Side chains at the interface of a minibinder and a DUF3892 protein

The target, a DUF3892 domain-containing protein from Actinomycetes: MAEVTIVRVHLEGGTGHEHITEYEWADSSQTKRTGKPDMVNWVSEGGRAWVGQGASRVAALVVRPAHGQPYLRTHADGNWGNNLLSLPRY

The starting design, a minibinder of 68 residues: NLSRDERMQLLFKEAYARAKARGLDLKSEEGVAQAIAILLDLMVENGLMGKGWQEDVERFIKFIESQQ

The site on the target comprised a helical stretch from Val43 to Glu45, strand residues Arg48, Trp50, Leu61 and Val62, and loops contributing Gly46, Ala55 to Ala60, and His75 to Trp80. The binder faced it with its second and third helices and the loop between them. Every structure and binding effect described here was computed, and none was measured. Each round made substitutions in the incumbent, the best binder up to that point.

Round 1 combined A33H and Q54V, which seemed to hurt predicted binding badly. Binder Ala33, in helix 2, had rested against target Val58. Binder Gln54, in helix 3, had packed against target Leu61 and Val62 and hydrogen-bonded to the backbone of the latter. The variant could not be placed on the target with confidence. Histidine may have been too bulky for an alanine's space, and valine has no side-chain group for hydrogen bonding, but either change could have been responsible.

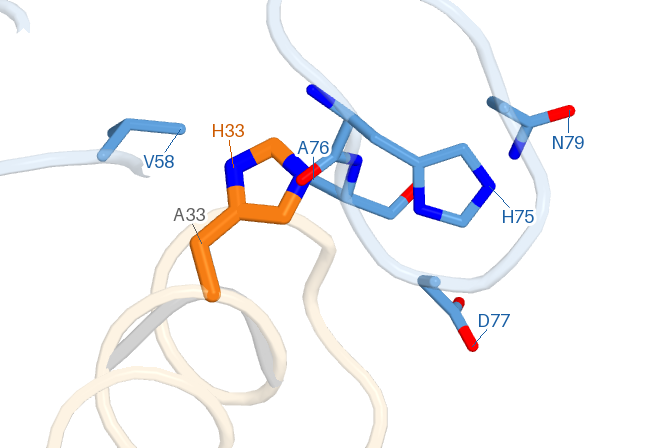
A33H near target Val58, His75 and Asn79, with the variant laid onto the earlier pose, the old side chain gray, the new one orange and target residues blue. Dashes in these pictures mark polar contacts in a single prediction; the text goes by what most predictions agree on, which may be fewer bonds.

In round 2, the variant with D41T and E58K was predicted to perform far worse than the incumbent. Binder Asp41, in helix 2, had formed salt bridges with target Arg48 and Arg57, whereas binder Glu58, in helix 3, had no lasting contact. No reliable pose emerged. The likelier explanation was the loss of the carboxylate facing the arginines, since threonine is neutral, although the charge reversal at position 58 may have contributed.

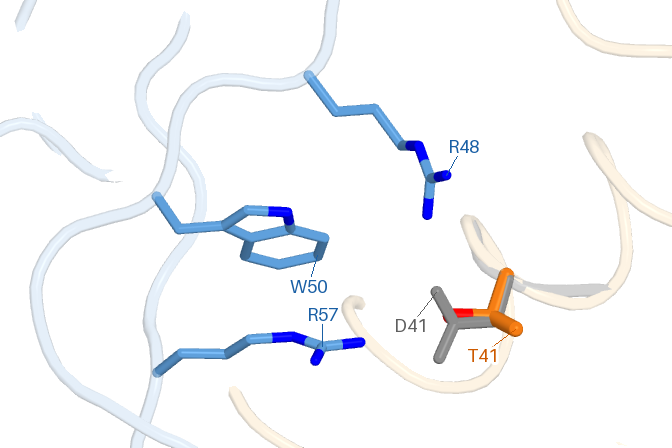
D41T beside target Arg48, Trp50 and Arg57, with the variant superimposed on the earlier pose.

Round 3 tried R22F with D41S, and the modelled binding was much poorer. Binder Arg22, in helix 1, had only grazed target Ala55. Serine at position 41, like threonine, offered a hydroxyl where the target's arginines had met a negative charge. The pose was again uncertain, and the same result with a different companion substitution strengthened the suspicion that Asp41 mattered.

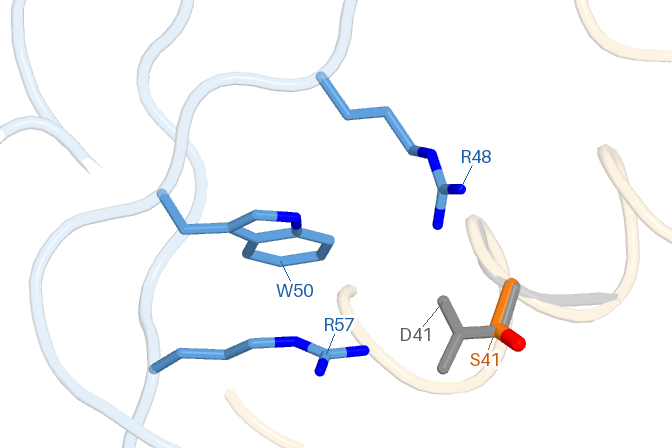
D41S beside target Arg48, Trp50 and Arg57, with the variant laid onto the earlier pose.

Round 4 paired V32I with Q34E, both in helix 2, at a heavy cost to predicted binding. Binder Val32 had lightly touched target Asp77, while binder Gln34 had packed against target Ser56 and hydrogen-bonded to the backbone of target Arg57. The variant had no dependable placement. Glutamate keeps the shape of glutamine but gains a charge and loses a hydrogen-bond donor, which may have suited this loop poorly. The extra carbon of isoleucine could not be cleared of blame from this round alone.

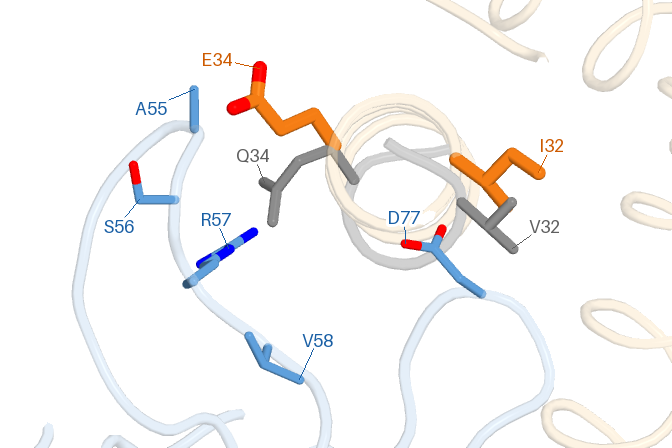
Q34E and V32I with target Ala55 to Val58 and Asp77.

In round 5, the variant with E29D and V32I was predicted to outperform the incumbent. Binder Glu29, in helix 2, had packed against and hydrogen-bonded to target Asn79, and the shorter aspartate lay against target Ala76 instead. Binder Ile32 reached target His75, where valine had only brushed target Asp77. The pair plausibly seated this end of the helix more snugly against the loop, though the credit could not be divided. Since isoleucine was acceptable here, Q34E became the main suspect in round 4. Both E29D and V32I were carried forward.

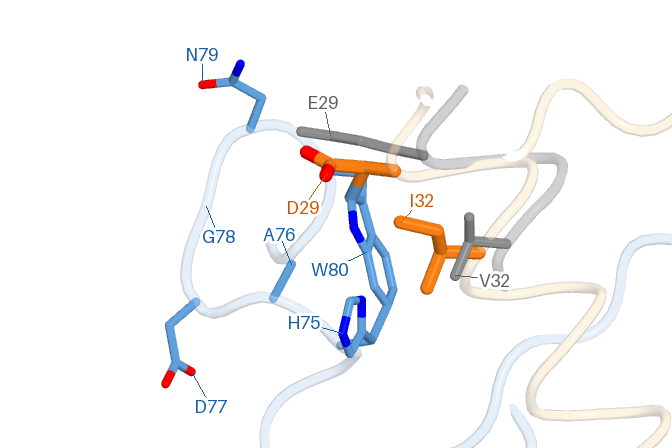
E29D and V32I against the target loop from His75 to Trp80.

Round 6 introduced E30Q and Q54E, and predicted binding fell steeply. In helix 2, binder position 30 exchanged a glancing contact with target Trp80 for equally faint ones with target Ser56 and Val58. Binder Glu54 still packed against target Val62 and gained a salt bridge to target Arg64, but lost the backbone hydrogen bond and the contact with target Leu61. Binder Gln34 also gained a hydrogen bond to the backbone of target Ala55. The new polar contacts apparently did not make up for what the original side chains had provided.

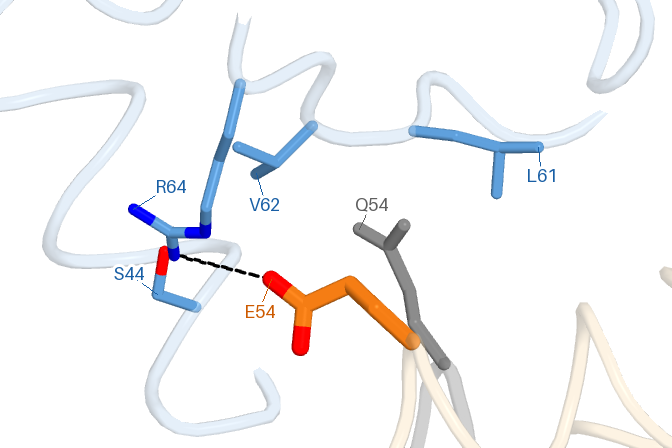
Q54E with target Ser44, Leu61, Val62 and Arg64.

Round 7 brought I36K and D41W, a pair that seemed very damaging to computed binding. In the incumbent, Ile36 of helix 2 had packed against target His75, and Asp41 had a salt bridge with target Arg57 alone. No convincing complex was obtained. Lysine put a charge at a nonpolar packing position, and tryptophan replaced a small acid with a large neutral ring, so both were plausible causes.

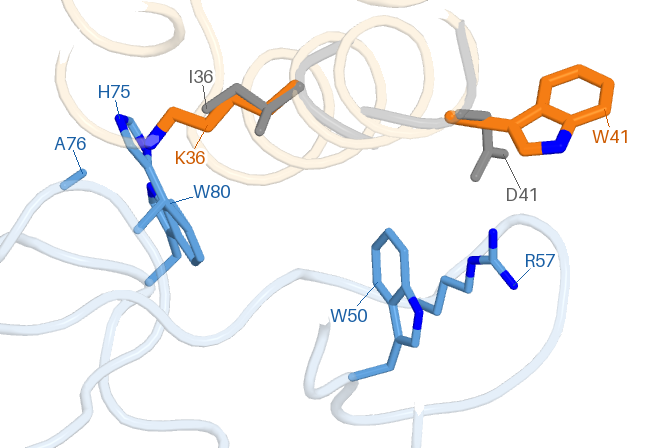
D41W and I36K near target Trp50, Arg57, His75 and Trp80, with the variant overlaid on the earlier pose.

In round 8, the variant with Q34A and D41G ranked far below the incumbent in predicted binding. Binder Gln34 by then only skimmed the target loop from Ala55 to Val58, so alanine seemed to remove little direct contact. Glycine, however, could not pair with target Arg57, and it also tends to destabilize helices. The pose was unresolved, with position 41 the likelier source of trouble.

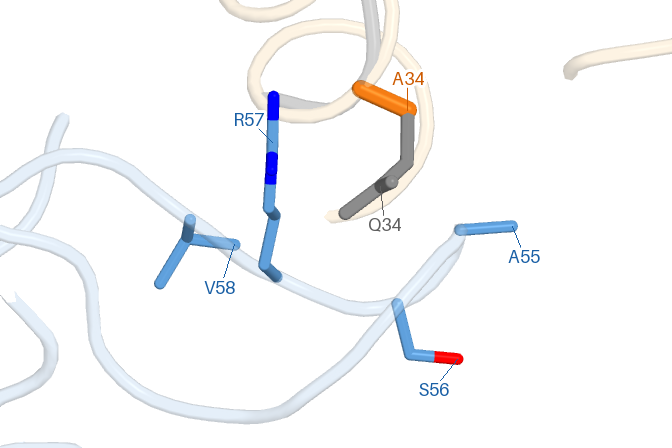
Q34A beside target Ala55 to Val58, with the variant laid onto the earlier pose.

Round 9 tested D29L with L40M, and this variant was expected to bind much less well. Binder Asp29 had lain against target Ala76, and binder Leu40, in helix 2, against target Trp50. Neither new side chain could be located with confidence. Leucine brought a nonpolar group to a largely polar loop, while methionine replaced a branched side chain with a more flexible one. Either might have loosened the fit.

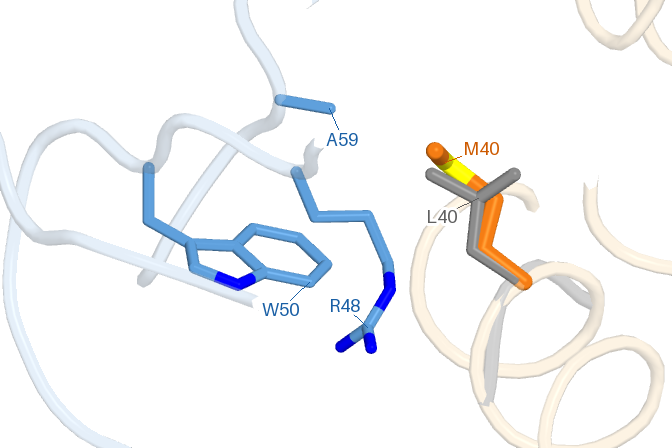
L40M near target Arg48, Trp50 and Ala59, with the variant superimposed on the earlier pose.

Round 10 combined G50E and Q54F, which appeared to weaken predicted binding greatly. Binder Gly50, in the loop between helices 2 and 3, had just touched target Glu45 and Gly46, and glutamate made no persistent contact. Binder Phe54 kept the packing against target Leu61 but lost both the packing and the backbone hydrogen bond with target Val62. An aromatic ring seemed a poor replacement for the amide, though the loop may also have needed the flexibility of glycine.

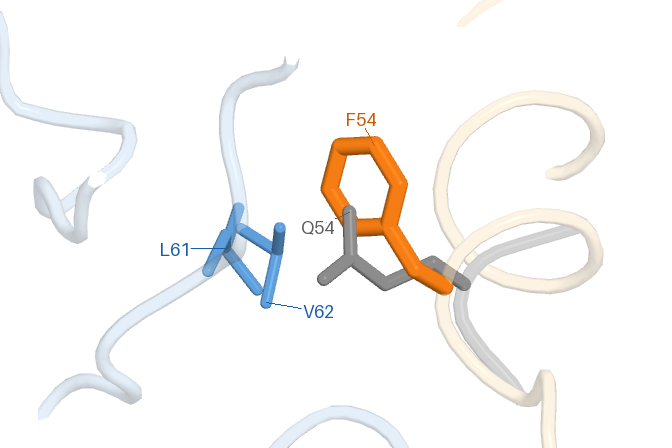
Q54F with target Leu61 and Val62.

In round 11, the variant with A37M and V44D fared far worse than the incumbent in the prediction. In helix 2, binder Ala37 had packed against target Trp50, and binder Val44 against target Arg48. The binder shifted, leaving its Met37 against target Thr5 and Ala26 and its Asp44 barely reaching target Gln53 to Ala55. Binder Ile36, Asp41 and Met49 lost their contacts with target His75, Arg57 and Gly46, respectively. Methionine may have been too large to fit against the tryptophan, and the new acid did not pair with the arginine that valine had touched.

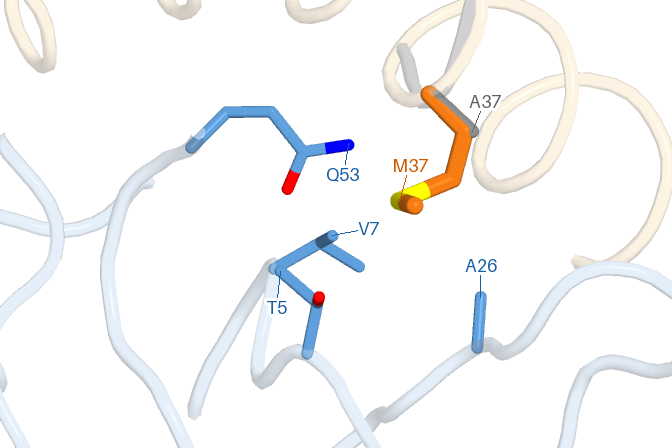
A37M with target Thr5, Val7, Ala26 and Gln53, with the old binder laid onto the new pose.

Round 12 made D41K and I61W, and the computed binding was far weaker. Lysine put a positive charge where binder Asp41 had paired with target Arg57, presumably turning attraction into repulsion. Tryptophan added bulk in helix 3, where binder Ile61 had scarcely touched target His75. As with the earlier replacements of Asp41, no trustworthy pose was found.

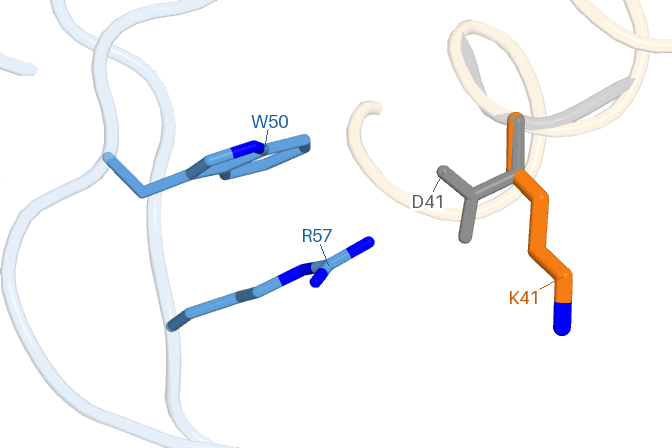
D41K beside target Trp50 and Arg57, with the variant overlaid on the earlier pose.

Round 13 paired R22S with K27T, which seemed to help predicted binding. Binder Ser22 gave up the marginal contact that arginine had made with target Ala55, and position 27, in a binder loop, had no steady contact before or after. These contacts did not explain the gain. One possibility was that removing positive charge suited a site bearing arginines. Both substitutions were kept in the new incumbent.

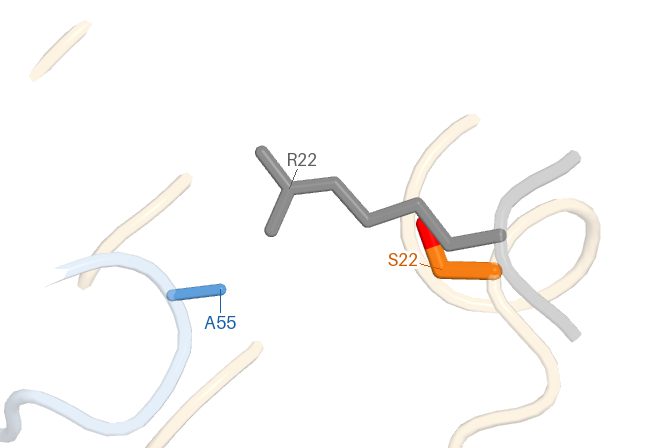
R22S and target Ala55.

In round 14, the variant with A37R and Q54F was predicted to fall well short of the incumbent. Binder Ala37 had sat against target Trp50, and binder Gln54 had retained its hold on target Leu61 and Val62. The variant found no secure placement. Arginine, like methionine, may have overfilled position 37, but phenylalanine at 54 had already appeared in a poor variant, so the effects could not be separated.

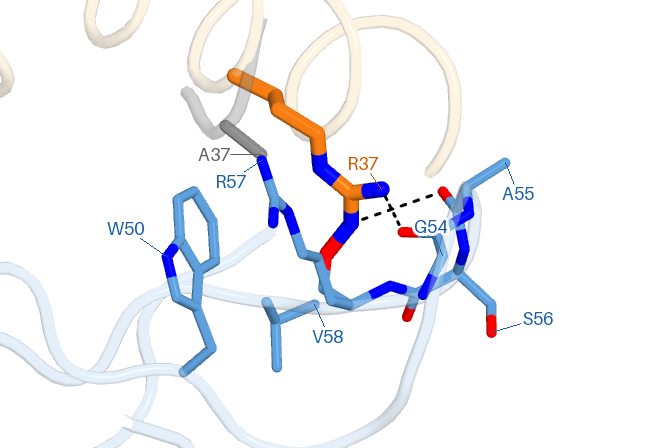
A37R with target Trp50 and Gly54 to Val58.

Round 15 tried D29Q and M49Q, and the expected binding was much worse. In this incumbent, Asp29 packed against target His75 and Ala76 and hydrogen-bonded to the backbone of target Asp77 and Gly78. Binder Met49, in the loop after helix 2, packed against target Gly46 and Arg48. The variant's position was uncertain. A longer, neutral side chain at 29 probably matched the backbone less well, and a polar amide at 49 may have been a poor substitute for methionine.

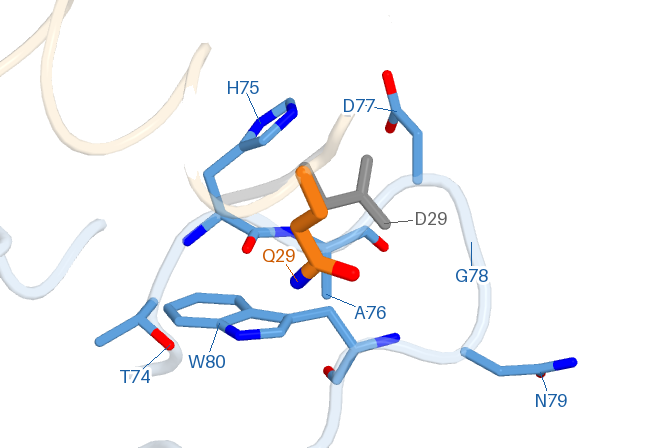
D29Q beside target Thr74 to Trp80, with the variant laid onto the earlier pose.

Round 16 combined G50H and W53F, which appeared to harm predicted binding severely. Binder His50 made no lasting contact where glycine had brushed target Glu45 and Gly46. Binder Trp53, in helix 3, had packed against target Val43 and Leu61 and hydrogen-bonded to the Val43 backbone. Phenylalanine kept that packing and added target Gly46, but lacked the indole NH needed for the bond. Binder Asp41 regained its salt bridge to target Arg48, yet binder Ile32 and Ile36 left target His75, and binder Met49 left target Arg48. Losing either the hydrogen bond or the loop glycine could have unsettled the wider interface.

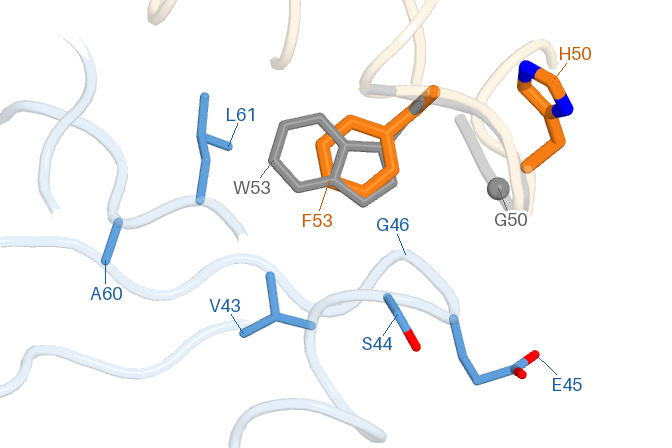
W53F and G50H with target Val43 to Gly46, Ala60 and Leu61.

The best design overall came from round 13 and carried R22S, K27T, E29D and V32I. It was predicted to bind far better than the starting design, with a confidently modelled interface.

Its sequence: NLSRDERMQLLFKEAYARAKASGLDLTSDEGIAQAIAILLDLMVENGLMGKGWQEDVERFIKFIESQQ

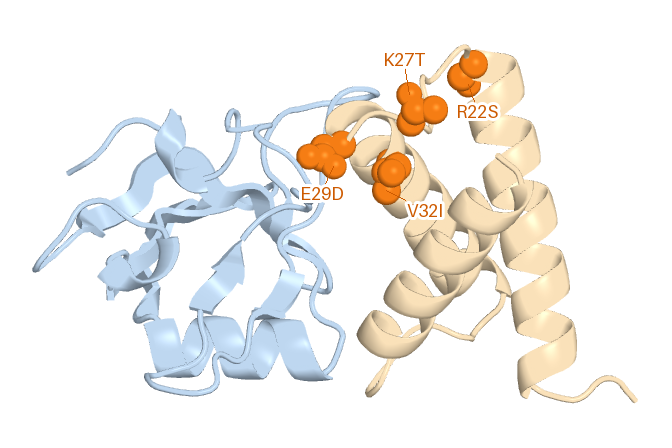
The whole final complex, with the target pale blue, the binder pale orange and side chains that differ from the start as orange spheres.

Because substitutions always came in pairs, the preferences of single positions remained inferences. Along binder helix 2, the predictions favored a short acid at 29 for the backbone of target Asp77 and Gly78, isoleucines at 32 and 36 against target His75, and aspartate at 41 opposite target Arg57. They favored alanine at 33 against target Val58 and Trp80, with binder Glu30 also on that tryptophan, and alanine at 37 with leucine at 40 against target Trp50. Beyond these, they favored nonpolar binder Val44 and Met49 against target Arg48, glycine at 50, and binder Lys51 beside target Glu45. In helix 3, Trp53 and Gln54 each combined packing with a hydrogen bond to the target backbone, at Val43 and Val62 respectively.

The predictions argued against removing the acid at binder position 41, enlarging the alanines at 33 and 37, putting charges at 34, 36 or 44, and giving up the backbone hydrogen bonds at 53 and 54, even in exchange for a new salt bridge.